The target was bovine uteroglobin, with this sequence: EVCPSLLYVLGNLIAGTPSSFEATLEPFSPDEDMKEATSQLKTLVDTLSPKAKDSMLELMMKIIQSPECA

The starting binder was a nanobody (VHH), with this sequence: QVQLQESGGGLVQAGGSLRLSCTTSGRTDSIIIISWFRQAPGEEREFVGAIISSSGRTDYADSVKGRFTISRDNAKNTFYLQMNSLKTEDTAVYYCAALATGERPKAGDPFYWGQGTQVTVSS

Structure prediction before any mutation:
Amino acid sequence: EVCPSLLYVLGNLIAGTPSSFEATLEPFSPDEDMKEATSQLKTLVDTLSPKAKDSMLELMMKIIQSPECA
Amino acid sequence: QVQLQESGGGLVQAGGSLRLSCTTSGRTDSIIIISWFRQAPGEEREFVGAIISSSGRTDYADSVKGRFTISRDNAKNTFYLQMNSLKTEDTAVYYCAALATGERPKAGDPFYWGQGTQVTVSS
């Protein structure tokens, strides 16, 4: 299934450190442009309010609940 | 690395109550979400409910909503599943699972899992 790896990546994007998020991508062998783009994405996500991050985690609970990802 | 251990399973009559515990150890501060799942023989694993570690917000499968409650005791690194008004269809092995930041769980699995605890509801 695709969901297990994406859940791990998403959780680290929202609640992880930059280094923990970067580590989640290593199995996919990102090139330098991909690394730069995802680093910029992590930076933007880290500027979100605590409420916004909590709402994203709540959405993750619903994804975990999905039969496709459970 | 996060370790989880379930306890509190057993035999209970329909209409009764039971409280399961999920004791966590290791990098417990990395836990984002604790989820409870259950699996009956010959069936696929089923989501029961989950709690966000930081906010304490919870969500539940429709089949258990209003009967089951998830809570935590931070002093003991323990999450609870309180099961009330139990029905025979609640009979299953119950698992707690953690989604955590940091080091990878095993390949292909985003969760750290407990060993499971059997709950049997007799009519």
């Amino acid at each position: 299934e695709v969901c297990p790896s994406l859940l791990y990546v998403l959780g680290n994007l929202i609640a992880g450190t930059p280094s923990s998020f970067e580590a989640t991508l290593e199995p996919f062998s990102p090139d330098e442009d991909m690394k730069e783009a995802t680093s910029q994405l992590k930076t933007l996500v880290d500027t979100l309010s605590p409420k916004a991050k909590d709402s994203m985690l709540e959405l993750m609970m619903k994804i975990i609940q999905s039969p496709e990802c459970a | 690395q996060v370790q989880l251990q379930e306890s509190g399973g057993g035999l209970v009559q329909a209409g009764g109550s039971l409280r399961l515990s999920c004791t966590t150890s290791g990098r417990t501060d990395s836990i984002i979400i604790i989820s409870w799942f259950r699996q009956a023989p010959g069936e696929e694993r089923e989501f029961v409910g989950a709690i966000i570690s930081s906010s304490g917000r919870t969500d539940y499968a429709d089949s258990v909503k209003g009967r089951f409650t998830i809570s935590r005791d931070n002093a003991k690194n323990t999450f609870y599943l309180q099961m009330n008004s139990l029905k025979t269809e609640d009979t299953a092995v119950y698992y707690c699972a953690a989604l955590a930041t940091g080091e990878r769980p095993k390949a292909g699995d985003p969760f750290y899992w407990g060993q499971g605890t059997q709950v049997t509801v007799s009519s």

Residues are numbered sequentially along each chain, not by an antibody scheme. All structures and binding outcomes here were predicted by computer rather than measured.

The site was largely helical and drew on two stretches of the target. One, from P4 to G16, mainly faced the binder's CDR3 loop. The other, from D54 to Q65, mixed charged side chains with nonpolar L57, M61 and I64, and mainly faced CDR2 and the framework. CDR1 reached both.

## Step 1: G108A

Binder G108, in CDR3, only grazed target P4. With alanine in its place, predicted binding was essentially unchanged, and the starting design remained the running best.

A108 made only marginal contact with target E1 and P4. The backbone of binder A107 gained a hydrogen bond to target S5, while some contacts with target Y8 and M61 disappeared. Gains and losses may have cancelled.

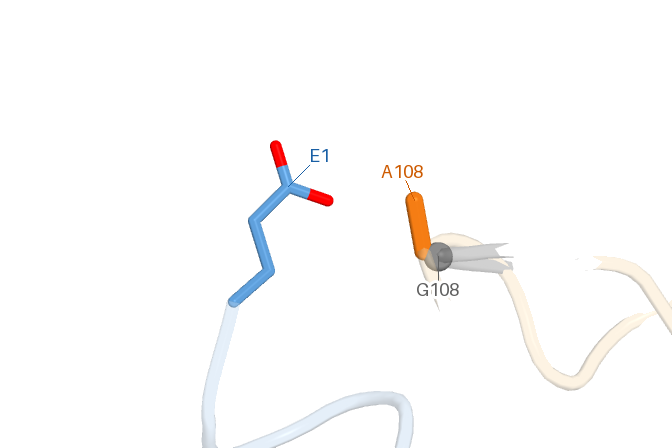
G108A is shown with target E1, with the old residue in gray, the new in orange and the target in blue. Throughout, dashed lines are the polar contacts of just the one model drawn; the description keeps to bonds found in a majority of the models.

## Step 2: P110L

Binder P110, in CDR3, rested against target P4, L7 and Y8. The larger leucine was predicted to diminish binding slightly and was not kept.

L110 touched the same residues, but binder I33 and F47 lost contact with target I64, and a hydrogen bond to target D54 passed from binder S55 to S54. The extra bulk may have shifted how the nanobody sat.

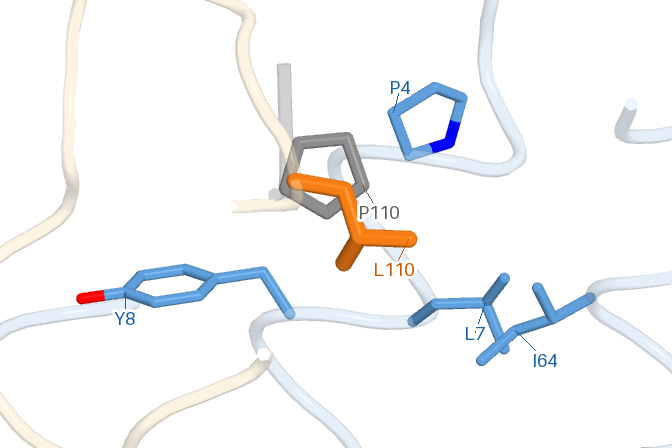
P110L is shown with target P4, L7, Y8 and I64.

## Step 3: R57K and T101V

Binder R57, in CDR2, formed salt bridges with target D54 and E58, while T101, in CDR3, lay against target N12, A15 and G16. Together, the substitutions were predicted to improve binding, and this design became the running best.

K57 kept the salt bridges and also nestled against target E58. V101 kept threonine's partners, although binder I32 and I33 lost touch with target L57 and M61, respectively. Valine replaces a hydroxyl with a methyl, which may suit the nonpolar surface at target A15, but neither substitution was tested alone, so neither could take the credit.

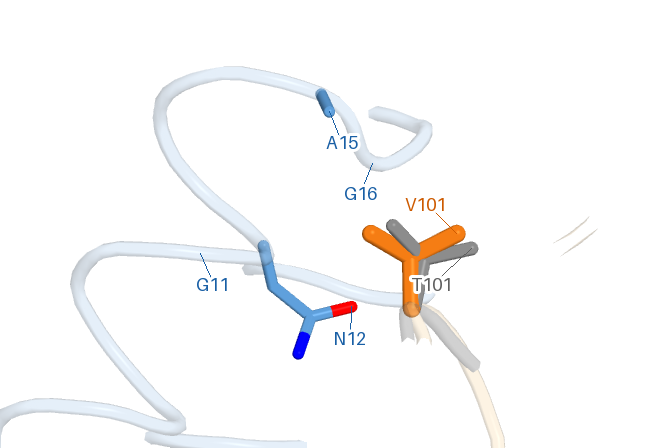
T101V is shown with target G11, N12, A15 and G16.

## Step 4: R104P

Binder R104, in CDR3, leaned on target Y8 and hydrogen-bonded to it through the backbone. Proline left predicted binding about the same and was not carried forward.

P104 still touched Y8 but lost the hydrogen bond, consistent with proline having no backbone NH. A stiffer loop may have offset that loss in this design.

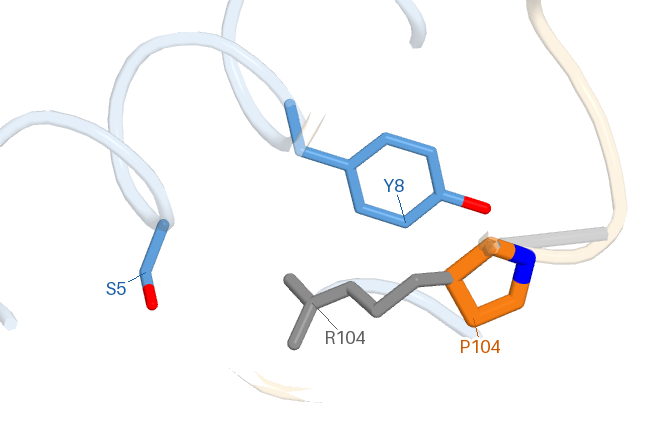
R104P is shown with target S5 and Y8.

## Step 5: F111W

Binder F111, in CDR3, contacted target I64. Enlarging it to tryptophan was expected to reduce affinity, so phenylalanine stayed.

W111 reached I64 without finding new partners, and neighboring binder P110 lost contact with target L7. The larger ring system may have nudged this part of the loop out of place.

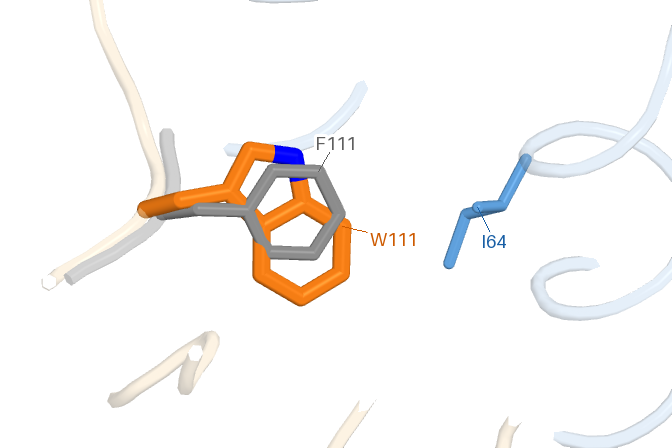
F111W is shown with target I64.

## Step 6: P110A

Alanine replaced binder P110, whose ring met target P4, L7 and Y8. Predicted binding was slightly improved, and the substitution joined the running best.

A110 retained P4 and L7 but gave up Y8, so fewer contacts did not mean a poorer prediction. Together with the leucine result, this suggested that a small side chain let the loop settle more comfortably against the helix.

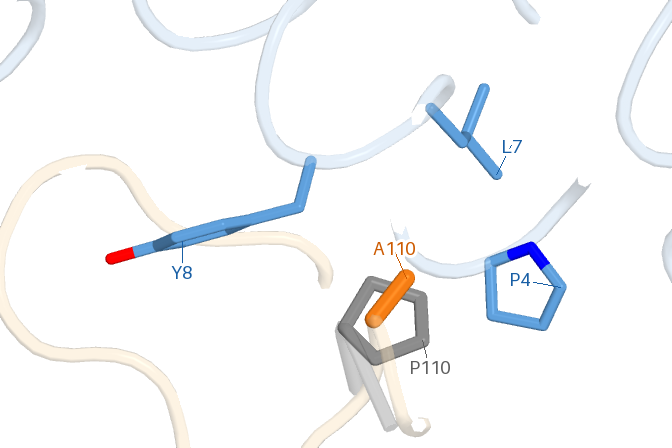
P110A is shown with target P4, L7 and Y8.

## Step 7: K106P

Binder K106, in CDR3, had no consistent partner on the target. Proline was predicted to boost binding slightly and was carried forward.

P106 had no such partner either, so contacts did not explain the gain. Because proline restricts the backbone, it may have favored the loop's bound shape.

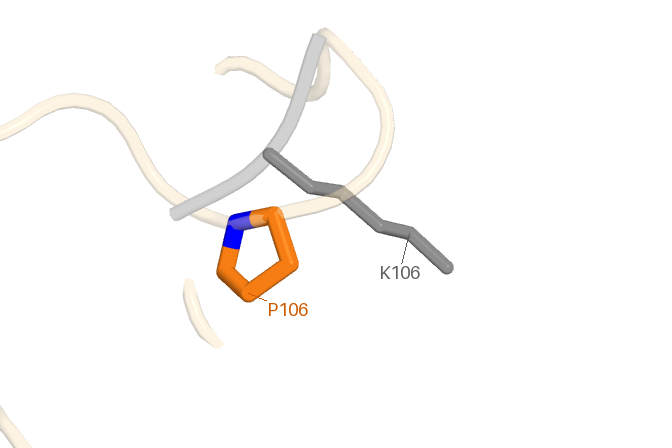
K106P is shown with no target residue near enough to draw.

## Step 8: E103L

In the running best, the backbone of binder E103, in CDR3, hydrogen-bonded to target Y8. Substituting leucine reduced predicted binding, and glutamate was retained.

L103 preserved that bond, and CDR3 gained contacts with target L7, G11 and A23. However, binder G102 lost its hydrogen bond to Y8, and binder I32 parted from target A15. Exchanging a charged side chain for a greasy one may have rearranged the loop at a cost the new contacts did not repay.

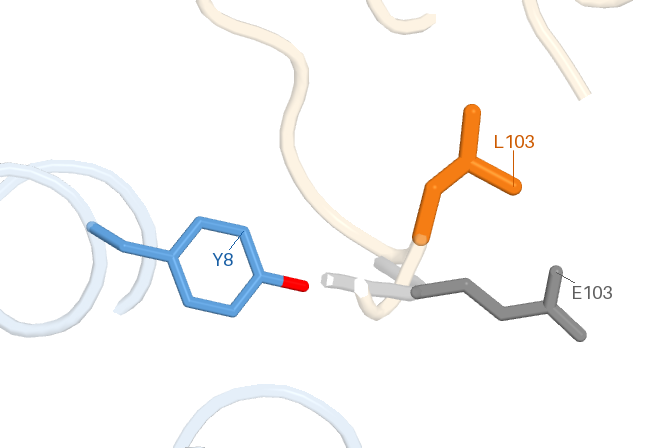
E103L is shown with target Y8.

## Step 9: R104P

Binder R104 still touched target Y8 and bonded to it through the backbone, now in a loop carrying P106 and A110. Here proline was predicted to impair binding, and the running best stood.

As in step 4, P104 kept the contact without the hydrogen bond. This time binder P105 also lost Y8, and binder I32 lost target A15. Consecutive prolines at 104 to 106 may have constrained the loop too much. The same substitution could thus fare differently as its neighbors changed.

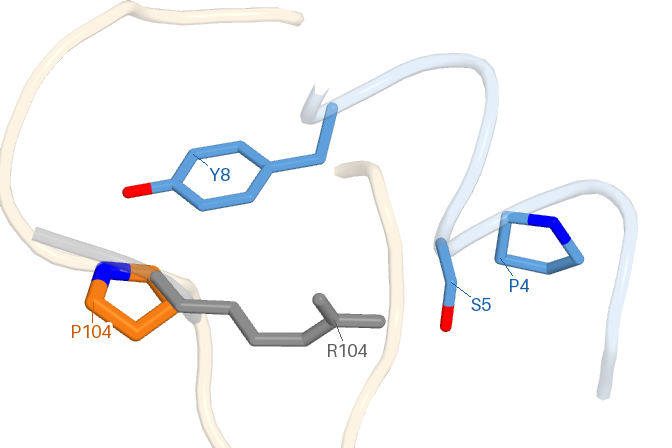
R104P is shown with target P4, S5 and Y8.

## Step 10: G102F

Binder G102, in CDR3, made backbone hydrogen bonds to target Y8 and N12. Phenylalanine was expected to reduce affinity slightly and was set aside.

F102 kept the bond to N12 and reached target G16 and T17, but lost the bond to Y8. Among other shifts, binder D59 lost a hydrogen bond to target Q65. The ring's added contacts may have partly compensated for disturbing a backbone shape that suited glycine.

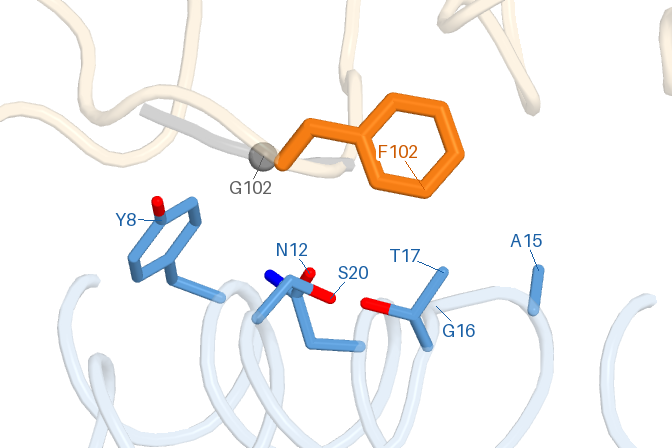
G102F is shown with target Y8, N12, A15, G16, T17 and S20.

## Step 11: A100M

Binder A100, in CDR3, lightly brushed target Y8 and N12. Methionine made little difference to predicted binding, so alanine remained.

M100 formed a backbone hydrogen bond to N12, and binder R104 reached target A23 and P27. Meanwhile, binder V101 lost target N12 and A15, and binder D59 lost its bond to target Q65. The exchange appeared roughly even.

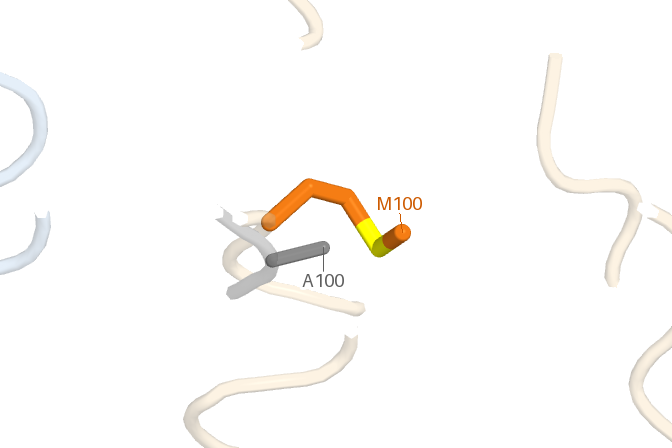
A100M is shown with no target residue near enough to draw.

## Step 12: A107G and A110P

In the binder's CDR3, A107 made no lasting target contact, while A110 touched target P4 and L7. Introducing glycine and restoring proline was predicted to diminish binding, and neither was kept.

P110 met target P4 and Y8 but not L7, and binder P105 lost Y8. In the framework, F37 gained target I64, while E44 approached the likewise negative target E1. The outcome agreed with step 6, though added flexibility from glycine or charge repulsion could also have contributed.

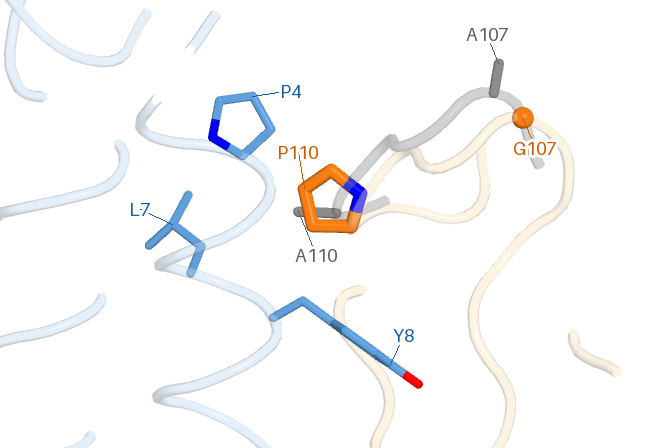
A107G and A110P are shown with target P4, L7 and Y8.

## Step 13: G102L

Leucine replaced binder G102, whose backbone bonded to target Y8 and N12. Predicted binding was reduced, and glycine stayed.

L102 held the bond to Y8, lost the one to N12 and, unlike phenylalanine, added no contacts. Each bulky replacement had cost a hydrogen bond, suggesting that glycine's small size or flexibility let the backbone reach both partners.

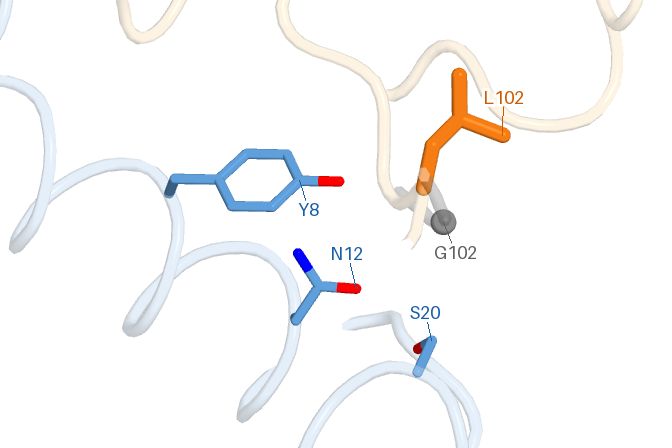
G102L is shown with target Y8, N12 and S20.

## Step 14: S53R

Binder S53, in CDR2, did not engage the target consistently. Arginine was predicted to impair binding and was not adopted.

R53 found no stable partner either. Binder I33 regained target M61, but binder K57 lost its salt bridge to target D54, and binder I32 and P105 lost target A15 and Y8, respectively. A large positive side chain may have unsettled CDR2, with effects spreading across the interface.

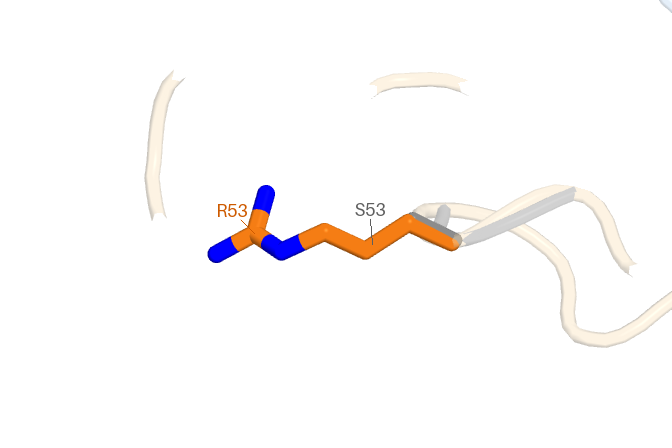
S53R is shown with no target residue near enough to draw.

## The resulting design

The best design overall carried R57K, T101V, K106P and P110A: QVQLQESGGGLVQAGGSLRLSCTTSGRTDSIIIISWFRQAPGEEREFVGAIISSSGKTDYADSVKGRFTISRDNAKNTFYLQMNSLKTEDTAVYYCAALAVGERPPAGDAFYWGQGTQVTVSS

Its predicted binding was greatly improved over the start, and its interface was modelled with moderate confidence.

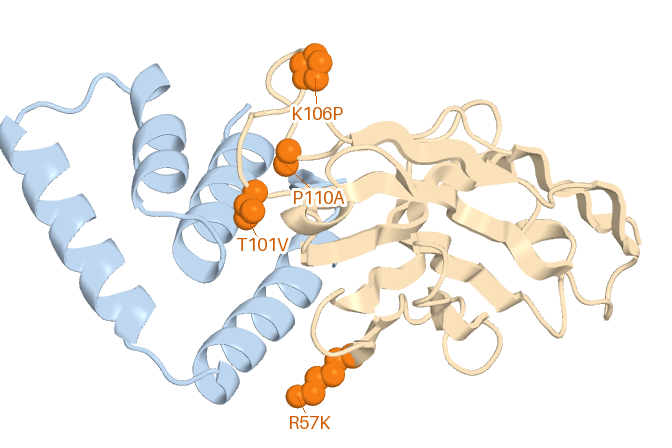
The final complex is shown with the target in pale blue, the binder in pale orange and the side chains that differ from the start as orange spheres.

Along the target's D54 to Q65 stretch, the predictions favored a binder with nonpolar contacts bordered by complementary charges. Binder I33, F47 and F111 covered target I64, and binder A50 and I52 covered target M61. Binder K57 paired with target D54 and E58, and binder D59 with target K62. Of these binder positions, only 57 and 111 were varied.

Around target Y8 and N12, the predictions favored preserving the CDR3 backbone hydrogen bonds from positions 102 to 104. The preferred loop had valine at 101 (tested only alongside K57), glycine at 102, proline at 106, a small alanine at 110 and phenylalanine at 111. They argued against extra bulk at binder positions 102, 110 and 111, leucine at 103, arginine at 53, and proline at 104 once P106 and A110 were present.